Student: A glycine, with no side chain to cover its backbone, sits in a strand at this site on NAD(+)--protein-arginine ADP-ribosyltransferase from Cytophagales. The binder is a nanobody, numbered sequentially rather than by an antibody scheme.

The target is: MQVITEYTRHSYRAINRALSAGDVTEQAAALIEAVSALPALPGTSYRTFWVDDLEGMVTTLKSGKVLYSAFTSTSRLRSVAERVNGNVKLTIEGYSGWDIAPYSDAPLEMETLFLPGRTFRVKRVRVKTIAGRLGSVEADLVEL

The starting nanobody is: EVQLVESGGGLVQAGGSLRLSCVASGITLKYRLNAWYRQPPGNERDWVATIIVTVTHYADSVKGRFTVSRDNAKNTLYLQMNSLEPEDTATYYCWDNKANIWGQGTLVTVSS

Folding the sequences together gives this model.
């Protein structure tokens, strides 16, 4: 009950920073086990985020498959993701995401959470330019 | 020094089984994201299976036939491969996310 709520409130930055550096802390391990014990919620969800190296992100997406080493927070509502300021926009067809809205301080955001270590196939990549420079990227992912 | 060493590959008939091992040194696998990949002859390295803590995930082509596991006391990652098919012929690699290192690979050949 409390470990998921604490993730959404306080600990997500520390947990995801450590996971992105390859460190599975005891706190991250407890969350992974708690989430993995719950039934999956298949469906479409959306994520917008910012990267400093957009060219590198485009290269990674165009390679066709991506593995995320940290938790991937998404919304089942496109409008929620669209309010986030970012240069990367993902549409994800998922099979193992979990509905954490009941445990969140913002349940109307309809959050779906994917565990670390999931691999996604990249179906489509759309690059947008602004004044001849790389401005943003959109990609459609399918969980493998 | 950090090393991953795969073993257990070989020649096996279709329908057979093999168990691959990946022994780690210089790192402790218990709290790591680890994976198995394979590279079929003349092809790209493909993802096979992932383990993080106790949670496992498999490529569709191996689901139900392959099992990834980790023995923390032996600091060893395993891949149990059952019901092998000729299409499983590849060099198999273990991978550690944090160190971003690969083992040398172990060749599995499945004959029909």
């Amino acid at each position: 009950m409390q470990v998921i709520t604490e993730y959404t409130r306080h600990s997500y930055r520390a947990i995801n920073r450590a996971l992105s550096a390859g460190d599975v802390t005891e706190q991250a391990a407890a969350l992974i086990e708690a989430v993995s014990a719950l039934p999956a919620l298949p469906g479409t969800s959306y994520r917008t985020f910012w990267v400093d190296d957009l060219e590198g992100m485009v290269t990674t997406l165009k390679s066709g498959k991506v593995l995320y080493s940290a938790f991937t927070s998404t919304s089942r509502l496109r409008s929620v993701a669209e309010r986030v300021n970012g240069n990367v926009k993902l549409t994800i067809e998922g099979y193992s995401g979990w509905d954490i809205a009941p445990y969140s301080d913002a349940p109307l955001e309809m959050e779906t959470l994917f565990l670390p270590g999931r691999t996604f196939r990249v179906k489509r990549v759309r690059v947008k330019t602004i004044a001849g420079r790389l401005g943003s990227v959109e990609a459609d992912l399918v969980e493998l | 020094e950090v090393q991953l060493v795969e073993s257990g590959g070989g020649l096996v008939q279709a329908g057979g089984s093999l168990r691959l091992s990946c022994v780690a040194s210089g790192i402790t696998l218990k709290y790591r994201l680890n994976a198995w990949y394979r590279q079929p002859p003349g092809n790209e390295r493909d993802w096979v299976a992932t383990i993080i803590v106790t949670v496992t995930h498999y490529a569709d082509s191996v689901k139900g036939r392959f099992t990834v596991s980790r023995d923390n006391a032996k600091n060893t990652l395993y891949l149990q491969m059952n019901s092998l098919e000729p299409e499983d012929t590849a060099t198999y690699y273990c991978w550690d996310n944090k160190a971003n290192i690969w083992g040398q690979g172990t060749l599995v050949t499945v004959s029909s």

Tutor: All structures and outcomes here come from computation, not experiment. Each variant is compared with the parent sequence, meaning the best design so far.

Student: In the binder, does combining Y to F at position 31, I to T at position 52 and N to V at position 97 hurt or help?

Tutor: It hurts predicted binding badly. In the parent sequence, Y31 in CDR1 rests against target V24 and A29, I52 in CDR2 meets V24, I32 and P116, and N97 in CDR3 only grazes the site. The variant has no reliable pose, and no single replacement can be blamed.

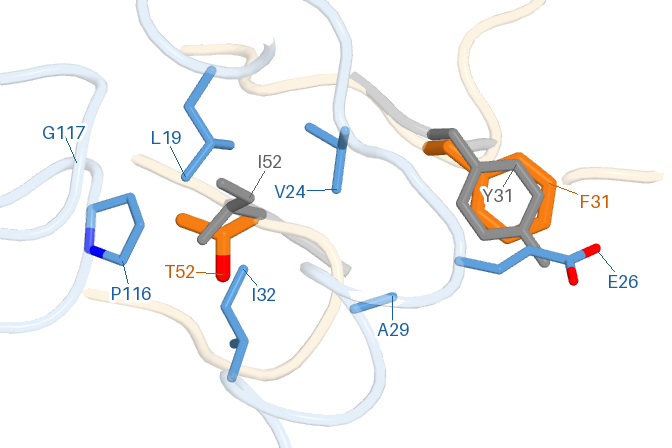
Y to F at position 31 and I to T at position 52 are overlaid on the parent pose near V24, A29 and I32, with old side chains gray, new ones orange and target residues blue. Each close-up shows one of several predicted models, with close polar atoms joined by dashes; the text follows the consensus of the predictions, so the two can differ.

Student: Which binds more strongly, the parent sequence or a variant with Y to K at position 31 and L to W at position 33?

Tutor: The parent sequence is predicted to. Its L33, in CDR1, lies against target S69 and the strand glycine, G117. Tryptophan may be too bulky there, but the variant's placement is uncertain and the lysine could also contribute.

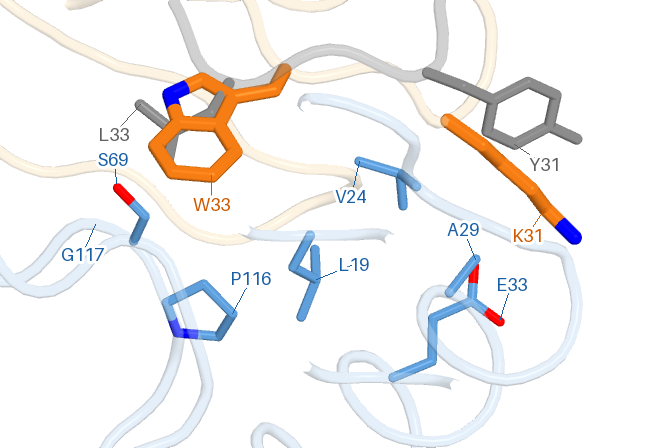
Y to K at position 31 and L to W at position 33 appear beside target V24, S69 and G117.

Student: What should I expect from L to I at position 33 alone?

Tutor: Probably greatly diminished binding. No dependable pose emerges. Isoleucine is just as large and similarly hydrophobic but branches nearer the backbone, suggesting that shape matters against target S69 and G117.

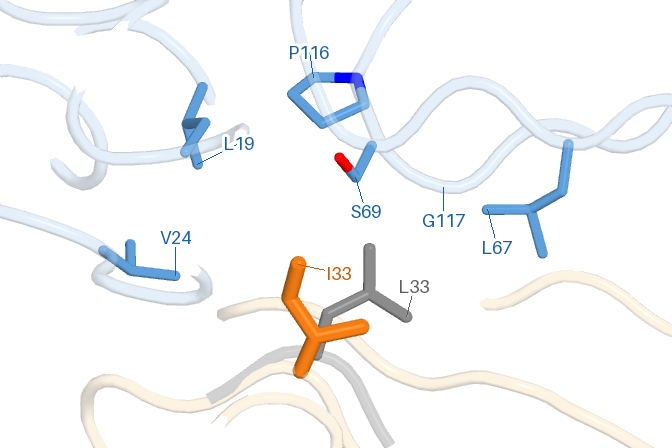
L to I at position 33 is shown near target S69 and G117.

Student: Which way does binding move with H to N at position 57?

Tutor: Neither way appreciably, in the prediction. H57 in CDR2 leans on target R118 and hydrogen-bonds to it and to the L144 backbone. Asparagine keeps the R118 interactions, while the L144 bond and binder Y31's contact with A29 disappear at little apparent cost. The parent sequence stays.

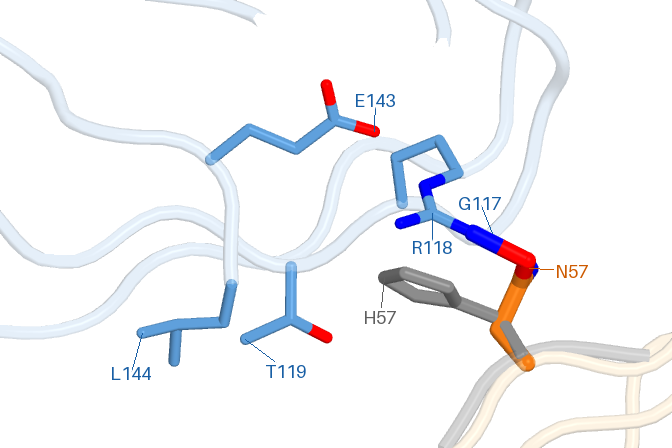
H to N at position 57 is shown near target R118 and L144.

Student: I'm worried I to T at position 52 might wreck binding. Should I be?

Tutor: Yes, binding is predicted to worsen sharply, with no trustworthy pose. Target V24, I32 and P116 form a hydrophobic patch that the smaller, polar threonine probably covers poorly. This replacement alone could account for the first variant's decline.

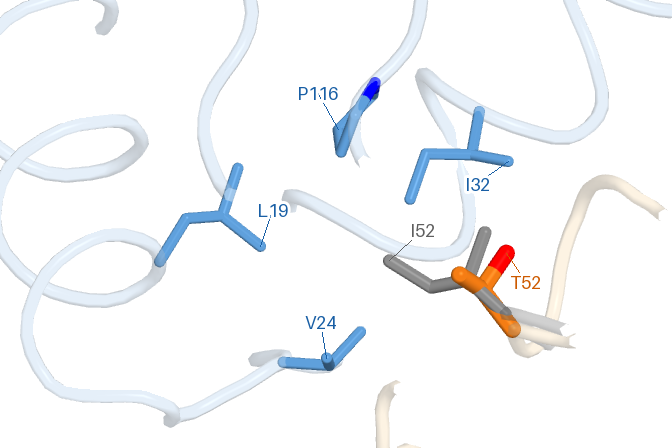
I to T at position 52 is overlaid on the parent pose among target V24, I32 and P116.

Student: Is the interaction likely to be reinforced by V to M at position 53 with V to I at position 55?

Tutor: No, likely severely undermined. In CDR2, V53 sits against target A29 and E33, and V55 against I32, all on a helix. Larger side chains may crowd it, though the variant cannot be placed well enough to tell.

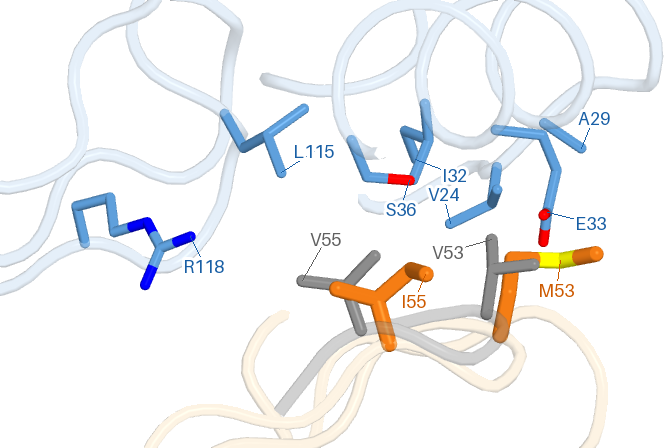
V to M at position 53 and V to I at position 55 appear beside target A29, I32 and E33.

Student: Does T to P at position 50 with K to Q at position 98 help or hurt?

Tutor: Neither, as modelled, so the parent sequence stays. Proline in CDR2 only skims target G117, where threonine packs. Glutamine in CDR3 keeps touching G22 but loses lysine's salt bridge to D23. Binder V53 gains contact with I32, perhaps compensating.

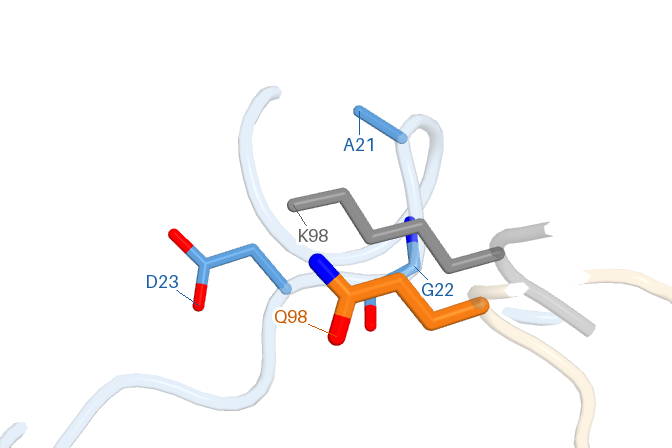
K to Q at position 98 is shown near target G22 and D23.

Student: How does a variant with R to S at position 32, H to Y at position 57 and N to Y at position 97 rank against the parent sequence?

Tutor: They look equivalent in predicted binding, and nothing is carried forward. Y57 trades histidine's hydrogen bonds for one to the target P116 backbone, Y97 gains packing and a bond to S69, and position 32 stays peripheral. Binder Y31 gains a backbone bond to V24, but it and L33 lose packing, so the changes may cancel.

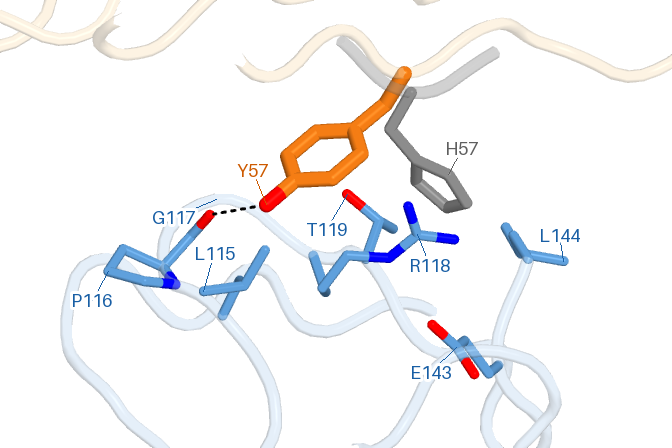
H to Y at position 57 is shown near target P116, G117 and R118.

Student: What is the expected outcome of L to A at position 33?

Tutor: Probably much weaker binding, with no convincing pose. Alanine's methyl group is presumably too short to fill leucine's space against target S69 and G117.

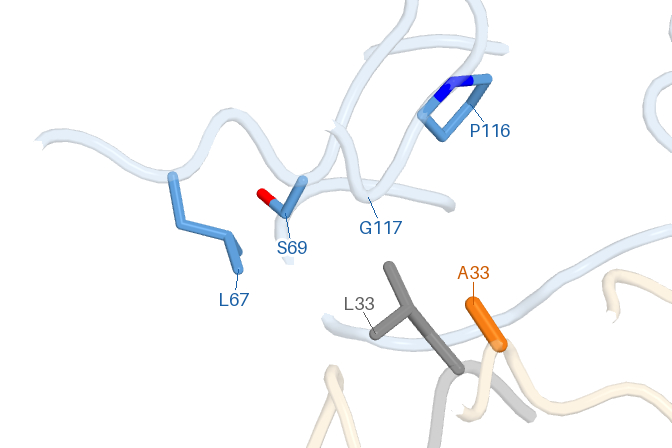
L to A at position 33 appears beside target S69 and G117.

Student: In which direction does K to Q at position 98 alone shift binding?

Tutor: No real shift is predicted, so lysine stays. Again the salt bridge to target D23 goes, the G22 contact remains, and binder V53 reaches I32. The charge pair seems dispensable, as salt bridges often are when water can compete.

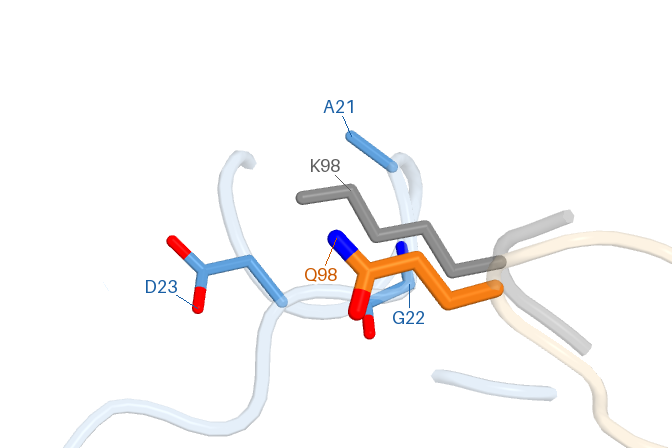
K to Q at position 98 appears beside target A21, G22 and D23.

Student: Should I worry about Y to L at position 31?

Tutor: No, it is expected to enhance binding, and it joins the parent sequence. Leucine keeps the contact with target V24 and gives up A29, while binder V53 gains I32. That gain also occurs in neutral variants, so the contacts don't readily explain the improvement.

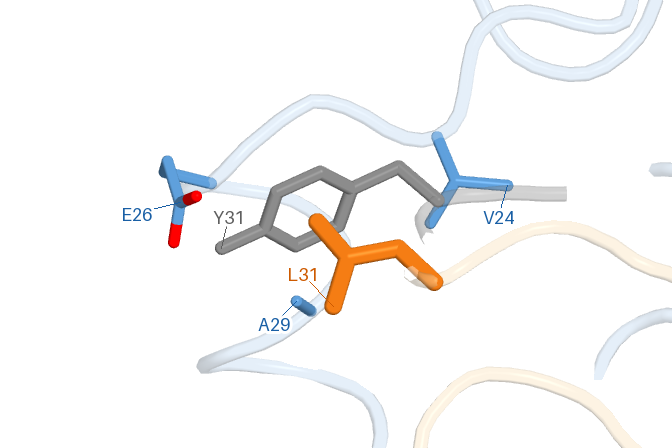
Y to L at position 31 is shown near target V24 and A29.

Student: Would L to R at position 31 with T to K at position 54 reinforce the interaction?

Tutor: Yes, it is predicted to, and both are kept. R31 still lies against target V24 and adds a hydrogen bond to its backbone. In CDR2, T54 only brushes E33 and K54 makes no lasting contact. Arginine, with its hydrocarbon stem and polar tip, is the likelier contributor, but it isn't tested alone.

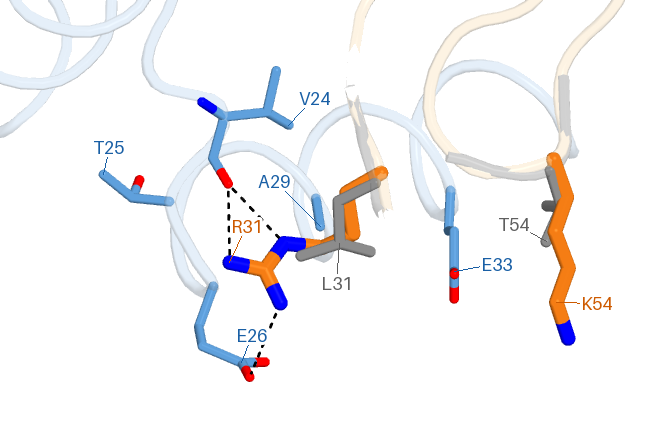
L to R at position 31 and T to K at position 54 appear beside target V24, E26 and E33.

Student: Do R to K at position 31, R to H at position 32 and L to Q at position 33 together help or hurt?

Tutor: They hurt greatly in the prediction, leaving no credible pose. Lysine may not reproduce arginine's bond to target V24, and glutamine puts a polar group where leucine meets S69 and G117. R32 has only glancing contact, but the effects can't be separated.

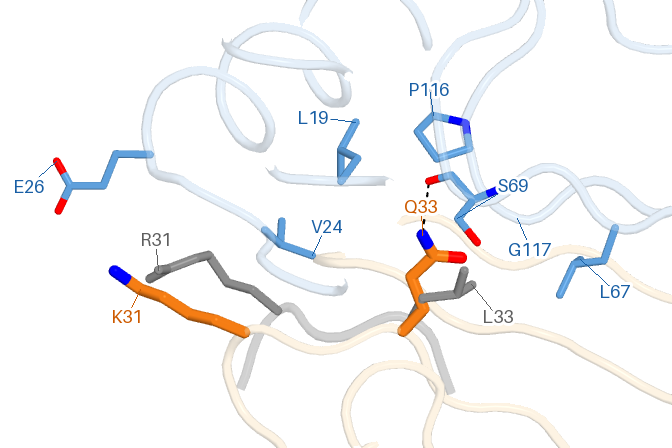
R to K at position 31 and L to Q at position 33 appear beside target V24, S69 and G117.

Student: Which binds more strongly, the parent sequence or one with N to L at position 34, T to N at position 50 and H to Q at position 57?

Tutor: The variant is predicted to be stronger and becomes the parent sequence. Where threonine simply rests on target G117, N50 hydrogen-bonds to its backbone and to T119. Q57 loses histidine's bond to R118 but lies along R118, T119 and L144, bonding to the T119 and L144 backbones. Binder T56's backbone now bonds to R118, and R31 reaches E26. Amides both donate and accept hydrogen bonds, which plausibly suits this strand. Position 34 has no steady contact either way, though an indirect contribution is possible.

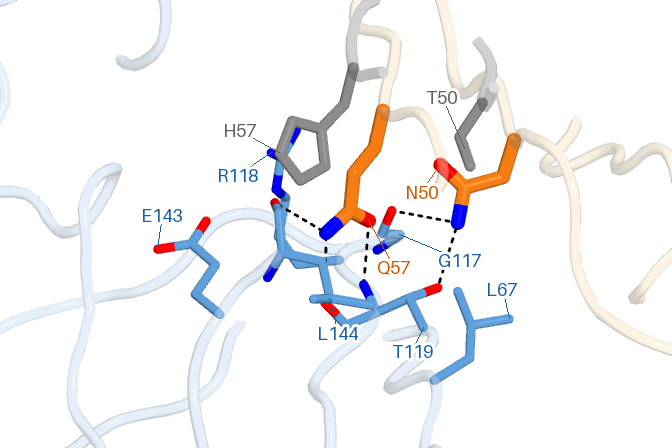
T to N at position 50 and H to Q at position 57 appear beside target G117, T119 and L144.

Student: What should I expect from N to H at position 50?

Tutor: Probably greatly diminished binding. Histidine keeps the bond to the target G117 backbone and presses against G117 and R118, but loses the T119 bond. Binder T56's bond to R118 and binder D46's salt bridge to K65 also go, suggesting that the ring disturbs its surroundings.

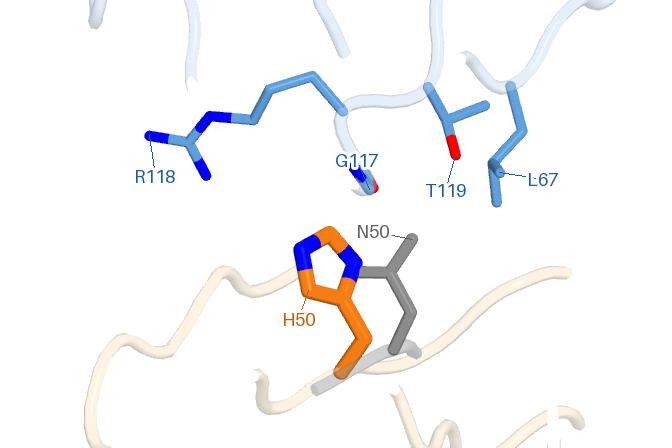
N to H at position 50 is shown near target G117, R118 and T119.

Student: Which way does binding go with L to Q at position 33 and V to A at position 55?

Tutor: Steeply downward, as computed. Q33 bonds to the target S69 backbone but loses leucine's contact with G117, and A55 hardly reaches L115, where valine packs. Binder N97 gains a bond to S69, while R31 leaves E26. The new hydrogen bonds apparently don't repay the lost packing.

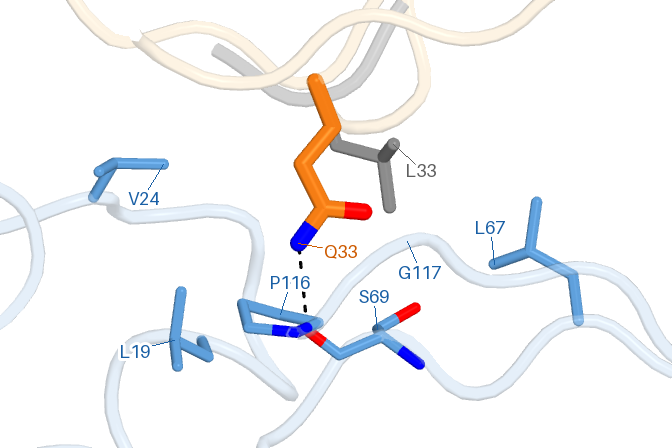
L to Q at position 33 is shown near target S69 and G117.

Student: Should I worry about I to V at position 52, V to P at position 53 and K to R at position 54?

Tutor: Yes, predicted binding is far worse, with no reliable pose. Valine may underfill the patch at target V24, I32 and P116, and proline may distort CDR2 where V53 meets the helix. Position 54 is peripheral, but no replacement is isolated.

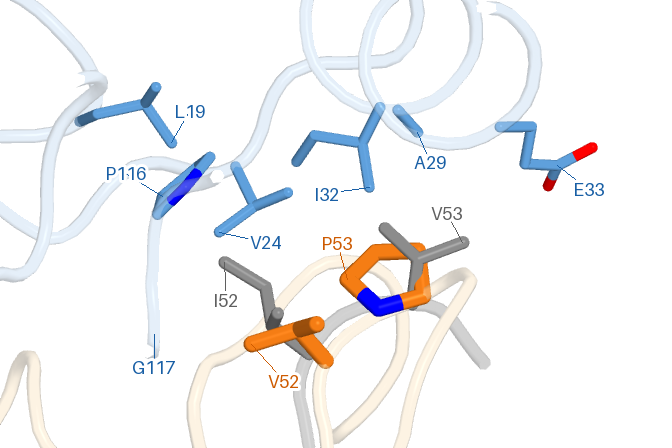
I to V at position 52 and V to P at position 53 are overlaid on the parent pose near target V24, A29, I32 and P116.

Student: Which design comes out best?

Tutor: The one carrying R31, L34, N50, K54 and Q57. Its predicted binding is far better than the starting nanobody's, with moderate confidence in the modelled interface.

Its sequence is: EVQLVESGGGLVQAGGSLRLSCVASGITLKRRLLAWYRQPPGNERDWVANIIVKVTQYADSVKGRFTVSRDNAKNTLYLQMNSLEPEDTATYYCWDNKANIWGQGTLVTVSS

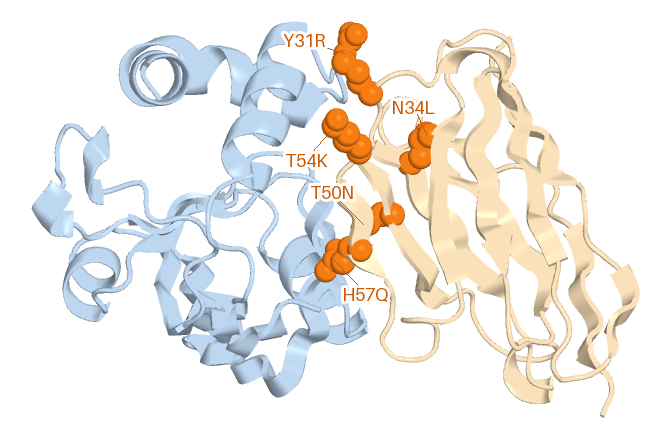
The final complex shows the target in pale blue and the binder in pale orange, with side chains that differ from the start as orange spheres.

Student: So what does this target want from a binder?

Tutor: The predictions favor closely fitted hydrophobic side chains: L33 against target S69 and G117, I52 against V24, I32 and P116, and valines at 53 and 55. Around them, they favor hydrogen bonds to the target's backbone, from R31 to V24 and from the amides N50 and Q57 to G117, T119 and L144, although these residues arrive in combinations. Binder D46, W47 and W95 also make contact but are never varied, while positions 57 and 98 tolerate some change.

They argue against shrinking or rebranching L33, threonine at 52 and histidine at 50. Less certainly, since the evidence comes from combined replacements, they also disfavor bulky or polar residues at 33 and reshaping the valines at 53 and 55.